Interviewer: Which surface of the target, the Mesorhizobium toxin CcdB, does this antibody Fv cover?

Designer: A loop near the N-terminus, a short helix and the neighbouring strands. The structures and binding effects we discuss are all computed, not measured.

Interviewer: Numbering runs sequentially along each chain.

The target is: MARYDVFAGRVEGSYLLDVQSDLLDDFKTRVVIPLLPITMTPPPMRKLHPILEINGRKLIMATHLIATVPAKELGESRLNITRHHDDIVAALDMLFQGF

The starting design is: VH: EVQLVESGGGLVQPGGSLRLSCAASGFTFSRYVMNWVRQAPGKGLEWVGFIVEILPSTTTEYSTSVKGRFTISRDNSKNTLYLQMNSLRAEDTAVYYCARLYLMVAFDFWGQGTLVTVSS VL: DIQMTQSPSSLSASVGDRVTITCRASSSVDAVHWYQQKPGKAPKLLIYDTSKLQSGVPSRFSGSGSGTDYTLTISSLQPEDFATYYCQQSYSLPWTFGQGTKLEIK

Backbone model:
Amino acid sequence: MARYDVFAGRVEGSYLLDVQSDLLDDFKTRVVIPLLPITMTPPPMRKLHPILEINGRKLIMATHLIATVPAKELGESRLNITRHHDDIVAALDMLFQGF
Amino acid sequence: EVQLVESGGGLVQPGGSLRLSCAASGFTFSRYVMNWVRQAPGKGLEWVGFIVEILPSTTTEYSTSVKGRFTISRDNSKNTLYLQMNSLRAEDTAVYYCARLYLMVAFDFWGQGTLVTVSS
Amino acid sequence: DIQMTQSPSSLSASVGDRVTITCRASSSVDAVHWYQQKPGKAPKLLIYDTSKLQSGVPSRFSGSGSGTDYTLTISSLQPEDFATYYCQQSYSLPWTFGQGTKLEIK
Repeated sequence: MARYDVFAGRVEGSYLLDVQSDLLDDFKTRVVIPLLPITMTPPPMRKLHPILEINGRKLIMATHLIATVPAKELGESRLNITRHHDDIVAALDMLFQGF
Repeated sequence: EVQLVESGGGLVQPGGSLRLSCAASGFTFSRYVMNWVRQAPGKGLEWVGFIVEILPSTTTEYSTSVKGRFTISRDNSKNTLYLQMNSLRAEDTAVYYCARLYLMVAFDFWGQGTLVTVSS
Repeated sequence: DIQMTQSPSSLSASVGDRVTITCRASSSVDAVHWYQQKPGKAPKLLIYDTSKLQSGVPSRFSGSGSGTDYTLTISSLQPEDFATYYCQQSYSLPWTFGQGTKLEIK
């Protein structure tokens, strides 16, 4: 389990993005953000809601829906999107810092 | 194996109300976006609305033709989807289908439909 | 609202024919989904995301397109393919269907 791992979401067709630091891997919880189709979110805000391509599908990182879940409720990692690091960090900065 | 069974259709006067139910089985109901889609006799398909639970929130969306008059709800403990229809009009006459959304994009399973007739 | 316009509204064809049904969106969409409906029955999903075949659907069905123009093709009609076909967009709310294309024997 690593930062930027992508897991199946609780709703079919959605995913959960793990944004928790690898330094915190011993915790029993993970901080996650849903990845959803655009029609399932409010119109995306620039920087806050980057569009990420996951397995040929365009999904919105719904950063405002950031949540903590029990790590045991996450299944196997489907893929890792470290290549999107800059977009993900910019979204988190927008959420917490406003810029 | 997946089954969706609508009920509660019938004849109702304009301005009246009716509640439809959809009993789901053969899948983990709480994991799916659920929809109502209707079809007026001899006409095409019209999406009515959806309900989804993306924690911590429940989100509903409606077509413009029914917004403010119809309310979609669900009871995950009973595997049941509901459609509360108020202020019914003649143009609401249709077969109402319960439909499951696949990958959040397309309707992969449909019920048999229940007929609602709005007539004096 | 995005209107989905199908062509033709109806057509007659013989078993073994190749049939193409088109769907035009009033503005660009990312994908289109296709449904088959037989009289007295609920619709059945054939194609999702423009070209992906739903499980259990025969390979004679195929879909293509982009932007505003999409097609459903049946490469060799079978007797069970005579039905009404609908395209649908789920890109922008409200989600909308085409008016339908009735495919008849002859």

Round one is heavy-chain Leu103Lys, in CDR-H3. How would you characterise its effect?

Designer: The leucine's backbone hydrogen-bonds to target Glu12 and Arg57. The prediction is unfavourable: binding suffers. Lysine only grazes Glu12 and Gly13, and heavy-chain Met104 loses target Leu36, so the added charge apparently cannot repay the lost bonds. We keep the starting design.

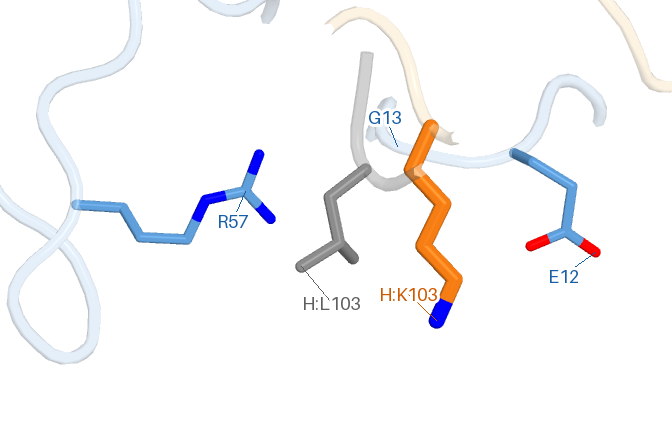
Heavy-chain Leu103Lys beside target Glu12, Gly13 and Arg57, with the old side chain gray, the new one orange and target residues blue. Dashes in these pictures mark polar contacts in a single prediction; only those that persist from model to model count as bonds in the text.

Interviewer: How do you classify heavy-chain Leu103Lys plus light-chain Ser90Asn + Leu93Gln?

Designer: Leu103 has those backbone bonds, while both CDR-L3 residues just brush target Thr39. The variant is predicted to enhance affinity and becomes the best design so far. Lys103 rests against target Glu12, Asn90 against Thr39, and Gln93 hydrogen-bonds to Thr39's backbone. Since lysine alone hurts, the light-chain pair probably supplies the gain, its amides suiting that polar site.

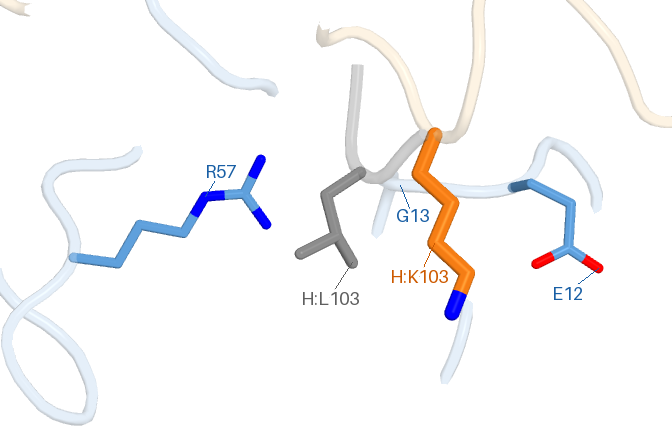
Heavy-chain Leu103Lys with target Glu12, Gly13 and Arg57.

Interviewer: Would heavy-chain Ser30Glu plus light-chain Tyr91Thr be a step backward?

Designer: Ser30 skims target Val11, and Tyr91 leans on target Ile38. In the model it is more like standing still, so neither is kept. Glutamate stays peripheral and threonine hardly reaches Ile38, suggesting that contact is dispensable.

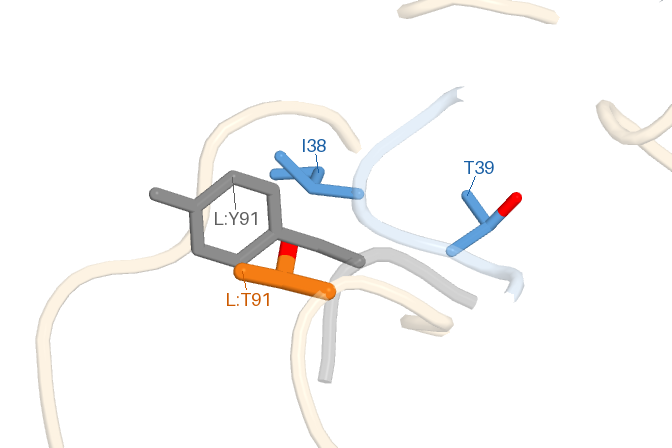
Light-chain Tyr91Thr with target Ile38 and Thr39.

Interviewer: What is the effect of heavy-chain Ser57Asn, in CDR-H2?

Designer: Serine sits at the fringe of target Leu65. Predicted binding is essentially unaltered. Asparagine is just as marginal, and an amide has little to offer leucine. Serine stays.

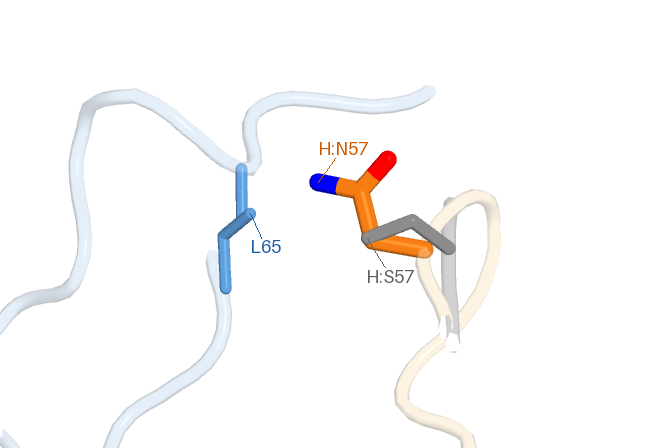
Heavy-chain Ser57Asn near target Leu65.

Interviewer: How would you class heavy-chain Lys103Arg?

Designer: Lysine lies against target Glu12. The swap is computed to be neutral, so lysine remains. Arginine adds a salt bridge to Glu12, perhaps offset by the cost of shedding water.

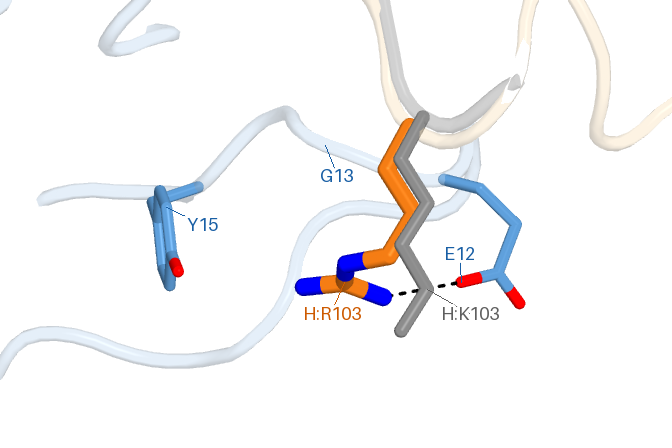
Heavy-chain Lys103Arg with target Glu12, Gly13 and Tyr15.

Interviewer: Is heavy-chain Arg31Met + Ile54Met + Leu55Tyr a step backward?

Designer: Arg31, in CDR-H1, bonds to the target backbone at Arg10 and Glu12 and forms a salt bridge with Glu12. Ile54 contacts target Val11, Pro34, Leu36 and Leu65, with Leu55 at that patch's edge. Yes, predicted binding worsens sharply, and we drop the set. No reliable binding position emerges. Lost charge or crowding could be responsible, but these mutations cannot be separated.

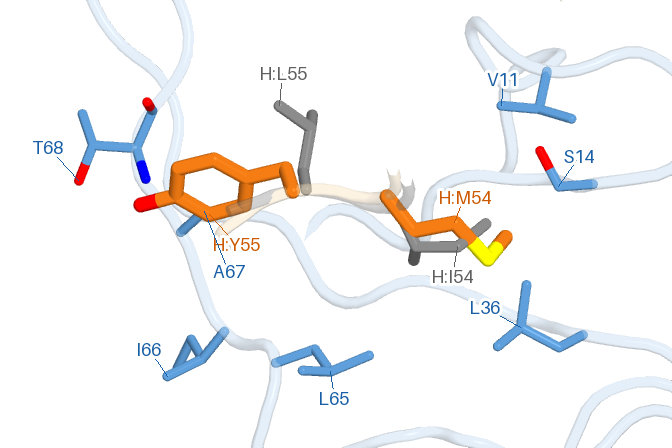
Heavy-chain Ile54Met + Leu55Tyr, laid onto the earlier pose, near target Val11, Leu36, Leu65 and Ala67.

Interviewer: Characterise heavy-chain Met104Tyr.

Designer: Methionine nestles among target Val11, Gly13, Ser14, Pro37 and Met40, its backbone bonding to Thr39. The prediction is strongly unfavourable, so methionine stays. Tyrosine keeps that packing and reaches Glu12, but loses the Thr39 bond. Its rigid ring may be too bulky here.

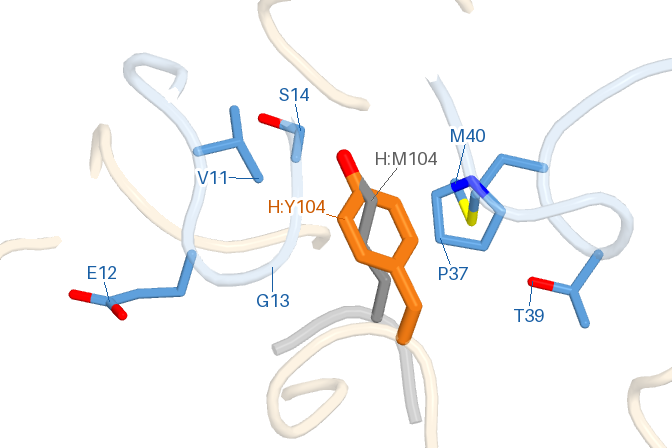
Heavy-chain Met104Tyr among target Val11, Gly13, Ser14, Pro37, Thr39 and Met40.

Interviewer: Where does heavy-chain Arg31Lys + Leu55Ser fall?

Designer: Arg31 grips target Arg10 and Glu12, while Leu55 lightly touches the patch around target Pro34. The pair is expected to reduce affinity and is set aside. Lysine retains only the backbone bond to Glu12, and serine makes no lasting contact. Positive charge alone may not replace arginine, though Ser55 could share the blame.

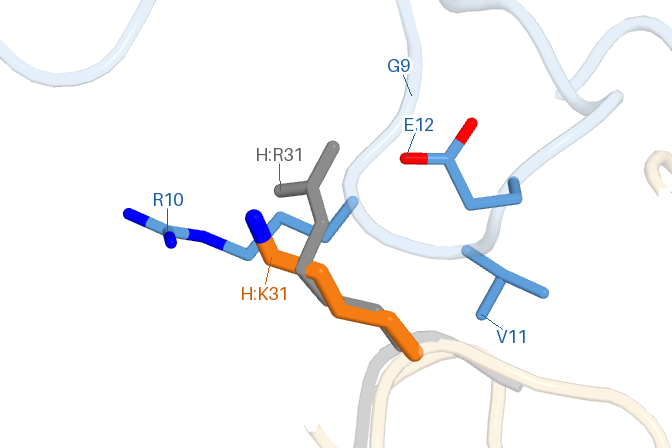
Heavy-chain Arg31Lys beside target Gly9, Arg10, Val11 and Glu12.

Interviewer: Would light-chain Asn90Leu + Tyr91Thr + Trp95Ile set the binder back?

Designer: Asn90 touches target Thr39 and Tyr91 touches Ile38, while Trp95 bonds to Thr39's backbone and covers Thr39 and Met40. Yes, modelled binding worsens, so none is kept. Leu90 gains a backbone bond to Thr39, but Thr91 barely reaches the helix and Ile95 loses contact. Tyr91Thr seemed harmless earlier, so the missing indole is a plausible, unproven cause.

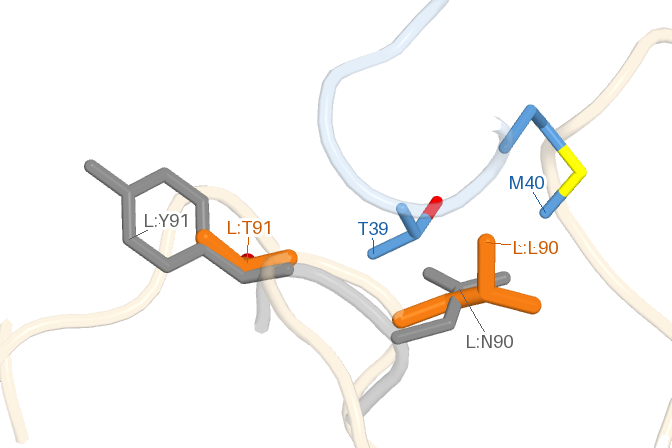
Light-chain Asn90Leu + Tyr91Thr near target Thr39 and Met40, with the old binder laid onto the new pose.

Interviewer: What does light-chain Ala31Trp do, in CDR-L1?

Designer: Alanine has no consistent target contact. The prediction is favourable: binding improves, making this the best design so far. Tryptophan only brushes target Thr39, but light-chain Asp30 gains a salt bridge to target Lys58, and Asn90 now hydrogen-bonds to Thr39. The ring may help by positioning its neighbours.

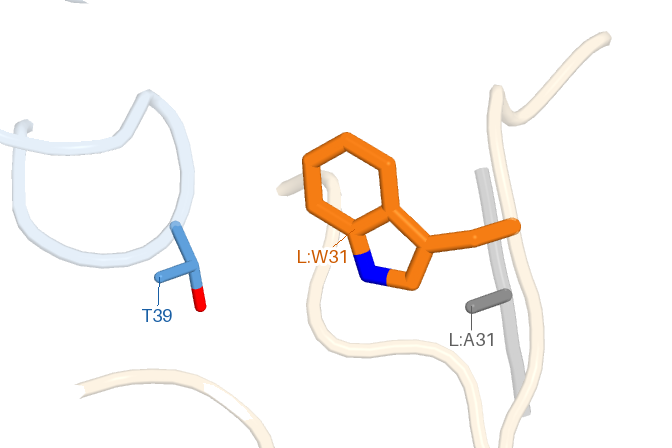
Light-chain Ala31Trp near target Thr39.

Interviewer: Classify heavy-chain Met104Ile plus light-chain Asn90Glu.

Designer: Met104 sits between the target's loop and helix, and Asn90 bonds to Thr39. The pair is predicted to reduce affinity greatly and is discarded. The model finds no dependable pose. Branched isoleucine may fit badly, or glutamate may disrupt the Thr39 bonds.

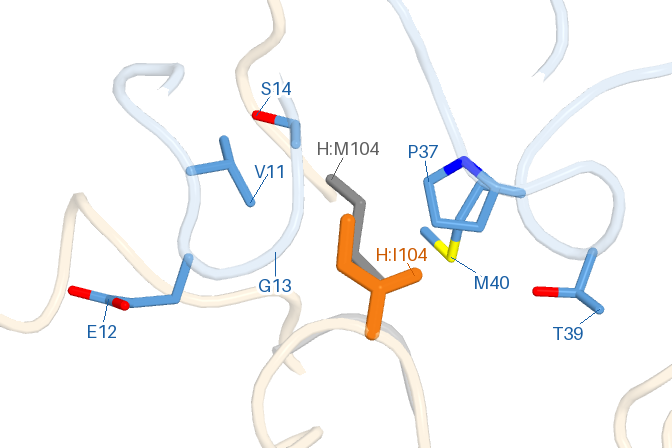
Heavy-chain Met104Ile among target Val11, Gly13, Ser14, Pro37 and Met40.

Interviewer: Is heavy-chain Arg31Tyr + Val33Trp plus light-chain Tyr91Asp a backward step?

Designer: The original residues contact target Glu12, Met40 and Ile38, respectively. Yes, predicted binding falls steeply, and we leave these behind. Again the placement is uncertain. Lost positive charge, bulk against Met40 and an acid beside Ile38 are all suspects.

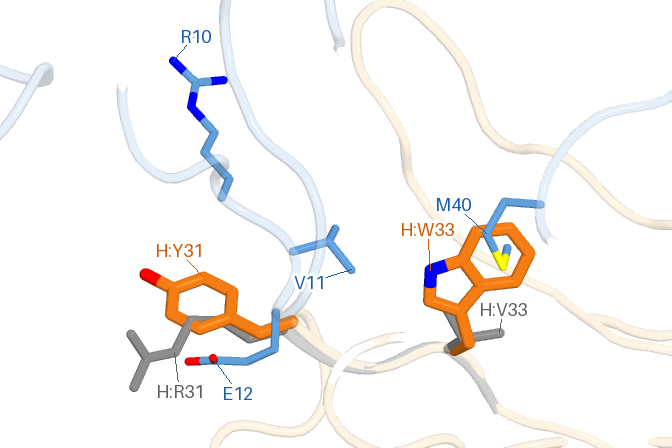
Heavy-chain Arg31Tyr + Val33Trp, laid onto the earlier pose, with target Arg10, Val11, Glu12 and Met40.

Interviewer: How does heavy-chain Met104Gly affect binding?

Designer: It removes the side chain spanning target Val11 to Met40. Computed binding is about the same, and methionine stays. Glycine's backbone bonds to target Thr39 and heavy-chain Phe50 gains contact there, while light-chain Asn90 and Gln93 lose their bonds. The interface seems to rearrange around a gap more readily than around a ring.

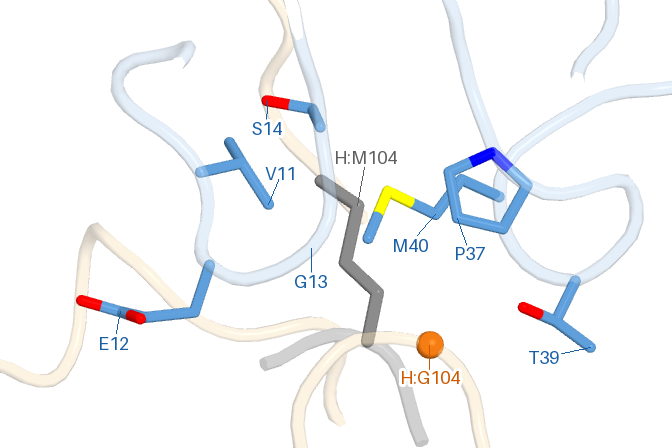
Heavy-chain Met104Gly with target Val11, Gly13, Ser14, Pro37, Thr39 and Met40.

Interviewer: How do you classify heavy-chain Lys103Arg with light-chain Trp31 in place?

Designer: Lysine still lies against target Glu12. The prediction is neutral again, so it remains. Arginine bridges to Glu12, but light-chain Asp30 loses its bridge to target Lys58, possibly an even trade.

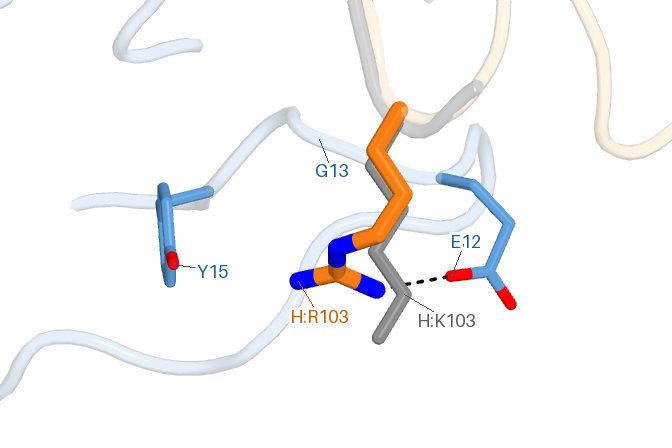
Heavy-chain Lys103Arg beside target Glu12, Gly13 and Tyr15.

Interviewer: Would heavy-chain Arg31Trp + Ile54Leu lose ground?

Designer: Arg31 pairs with target Glu12, and Ile54 rests on target Pro34 and Leu36. Yes, binding is predicted to worsen, so neither stays. Tryptophan keeps the packing and backbone bond at Glu12, while leucine trades Pro34 for Leu65. The salt bridges to Glu12 and Lys58 both vanish, which may explain the decline.

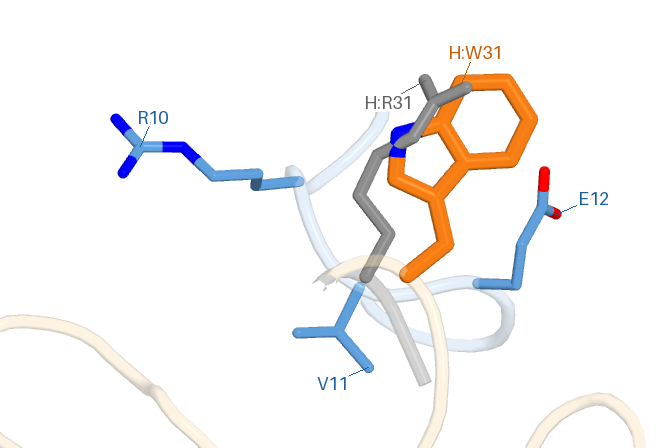
Heavy-chain Arg31Trp with target Arg10, Val11 and Glu12.

Interviewer: Characterise heavy-chain Pro56Gly plus light-chain Asp30Glu.

Designer: Pro56 contacts target Leu65, and Asp30 bridges to target Lys58. The modelled effect is favourable, and this becomes the best design so far. Glutamate keeps the bridge, glycine gives up Leu65, and light-chain Trp95 loses target Met40. The contacts don't explain the gain; longer reach or a freer loop might.

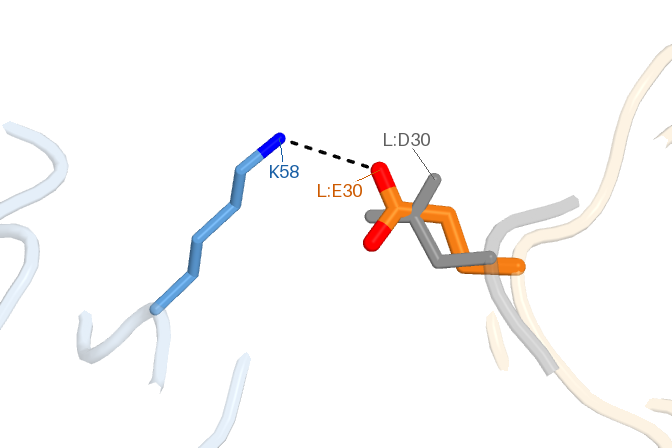
Light-chain Asp30Glu with target Lys58.

Interviewer: How would you class heavy-chain Arg31Gln?

Designer: Arginine holds target Glu12 through packing, a salt bridge and a backbone bond. The mutation is predicted to reduce affinity greatly, so arginine stays. Glutamine preserves only the backbone bond. Made alone, this change is the clearest sign that arginine's side chain matters.

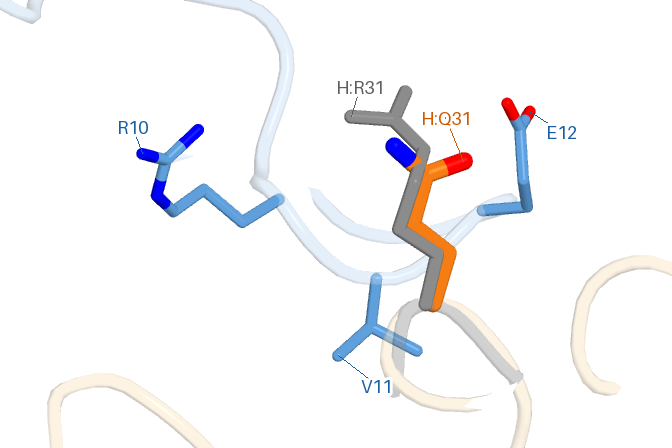
Heavy-chain Arg31Gln with target Arg10, Val11 and Glu12.

Interviewer: Which design is best overall?

Designer: The one carrying heavy-chain Pro56Gly + Leu103Lys and light-chain Asp30Glu + Ala31Trp + Ser90Asn + Leu93Gln. It is predicted to bind far better than the start, with a confidently modelled interface.

Its sequence is: VH: EVQLVESGGGLVQPGGSLRLSCAASGFTFSRYVMNWVRQAPGKGLEWVGFIVEILGSTTTEYSTSVKGRFTISRDNSKNTLYLQMNSLRAEDTAVYYCARLYKMVAFDFWGQGTLVTVSS VL: DIQMTQSPSSLSASVGDRVTITCRASSSVEWVHWYQQKPGKAPKLLIYDTSKLQSGVPSRFSGSGSGTDYTLTISSLQPEDFATYYCQQNYSQPWTFGQGTKLEIK

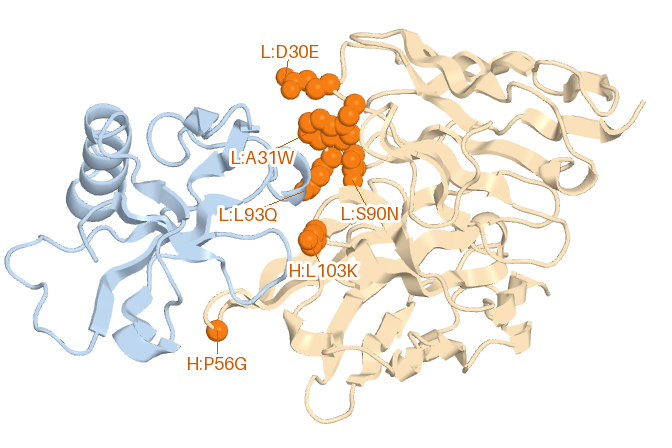
The final complex, with the target pale blue, the binder pale orange and side chains that differ from the start as orange spheres.

Interviewer: What does this target want from a binder?

Designer: The predictions favour arginine at heavy-chain 31, facing target Glu12; every variant replacing it fares worse. Around target Thr39 they favour hydrogen-bonding side chains, namely light-chain Asn90, Gln93 and Trp95, with Trp31 nearby and an acid at light-chain 30 facing target Lys58.

Hydrophobic residues cover the rest: heavy-chain Val33 and Phe50 on target Met40, and Ile54 and Leu55 around target Pro34. Heavy-chain 104 takes flexible methionine or even glycine, but avoid tyrosine there and be wary of isoleucine. At heavy-chain 103, lysine and arginine look interchangeable, though lysine beats the starting design only alongside the CDR-L3 amides.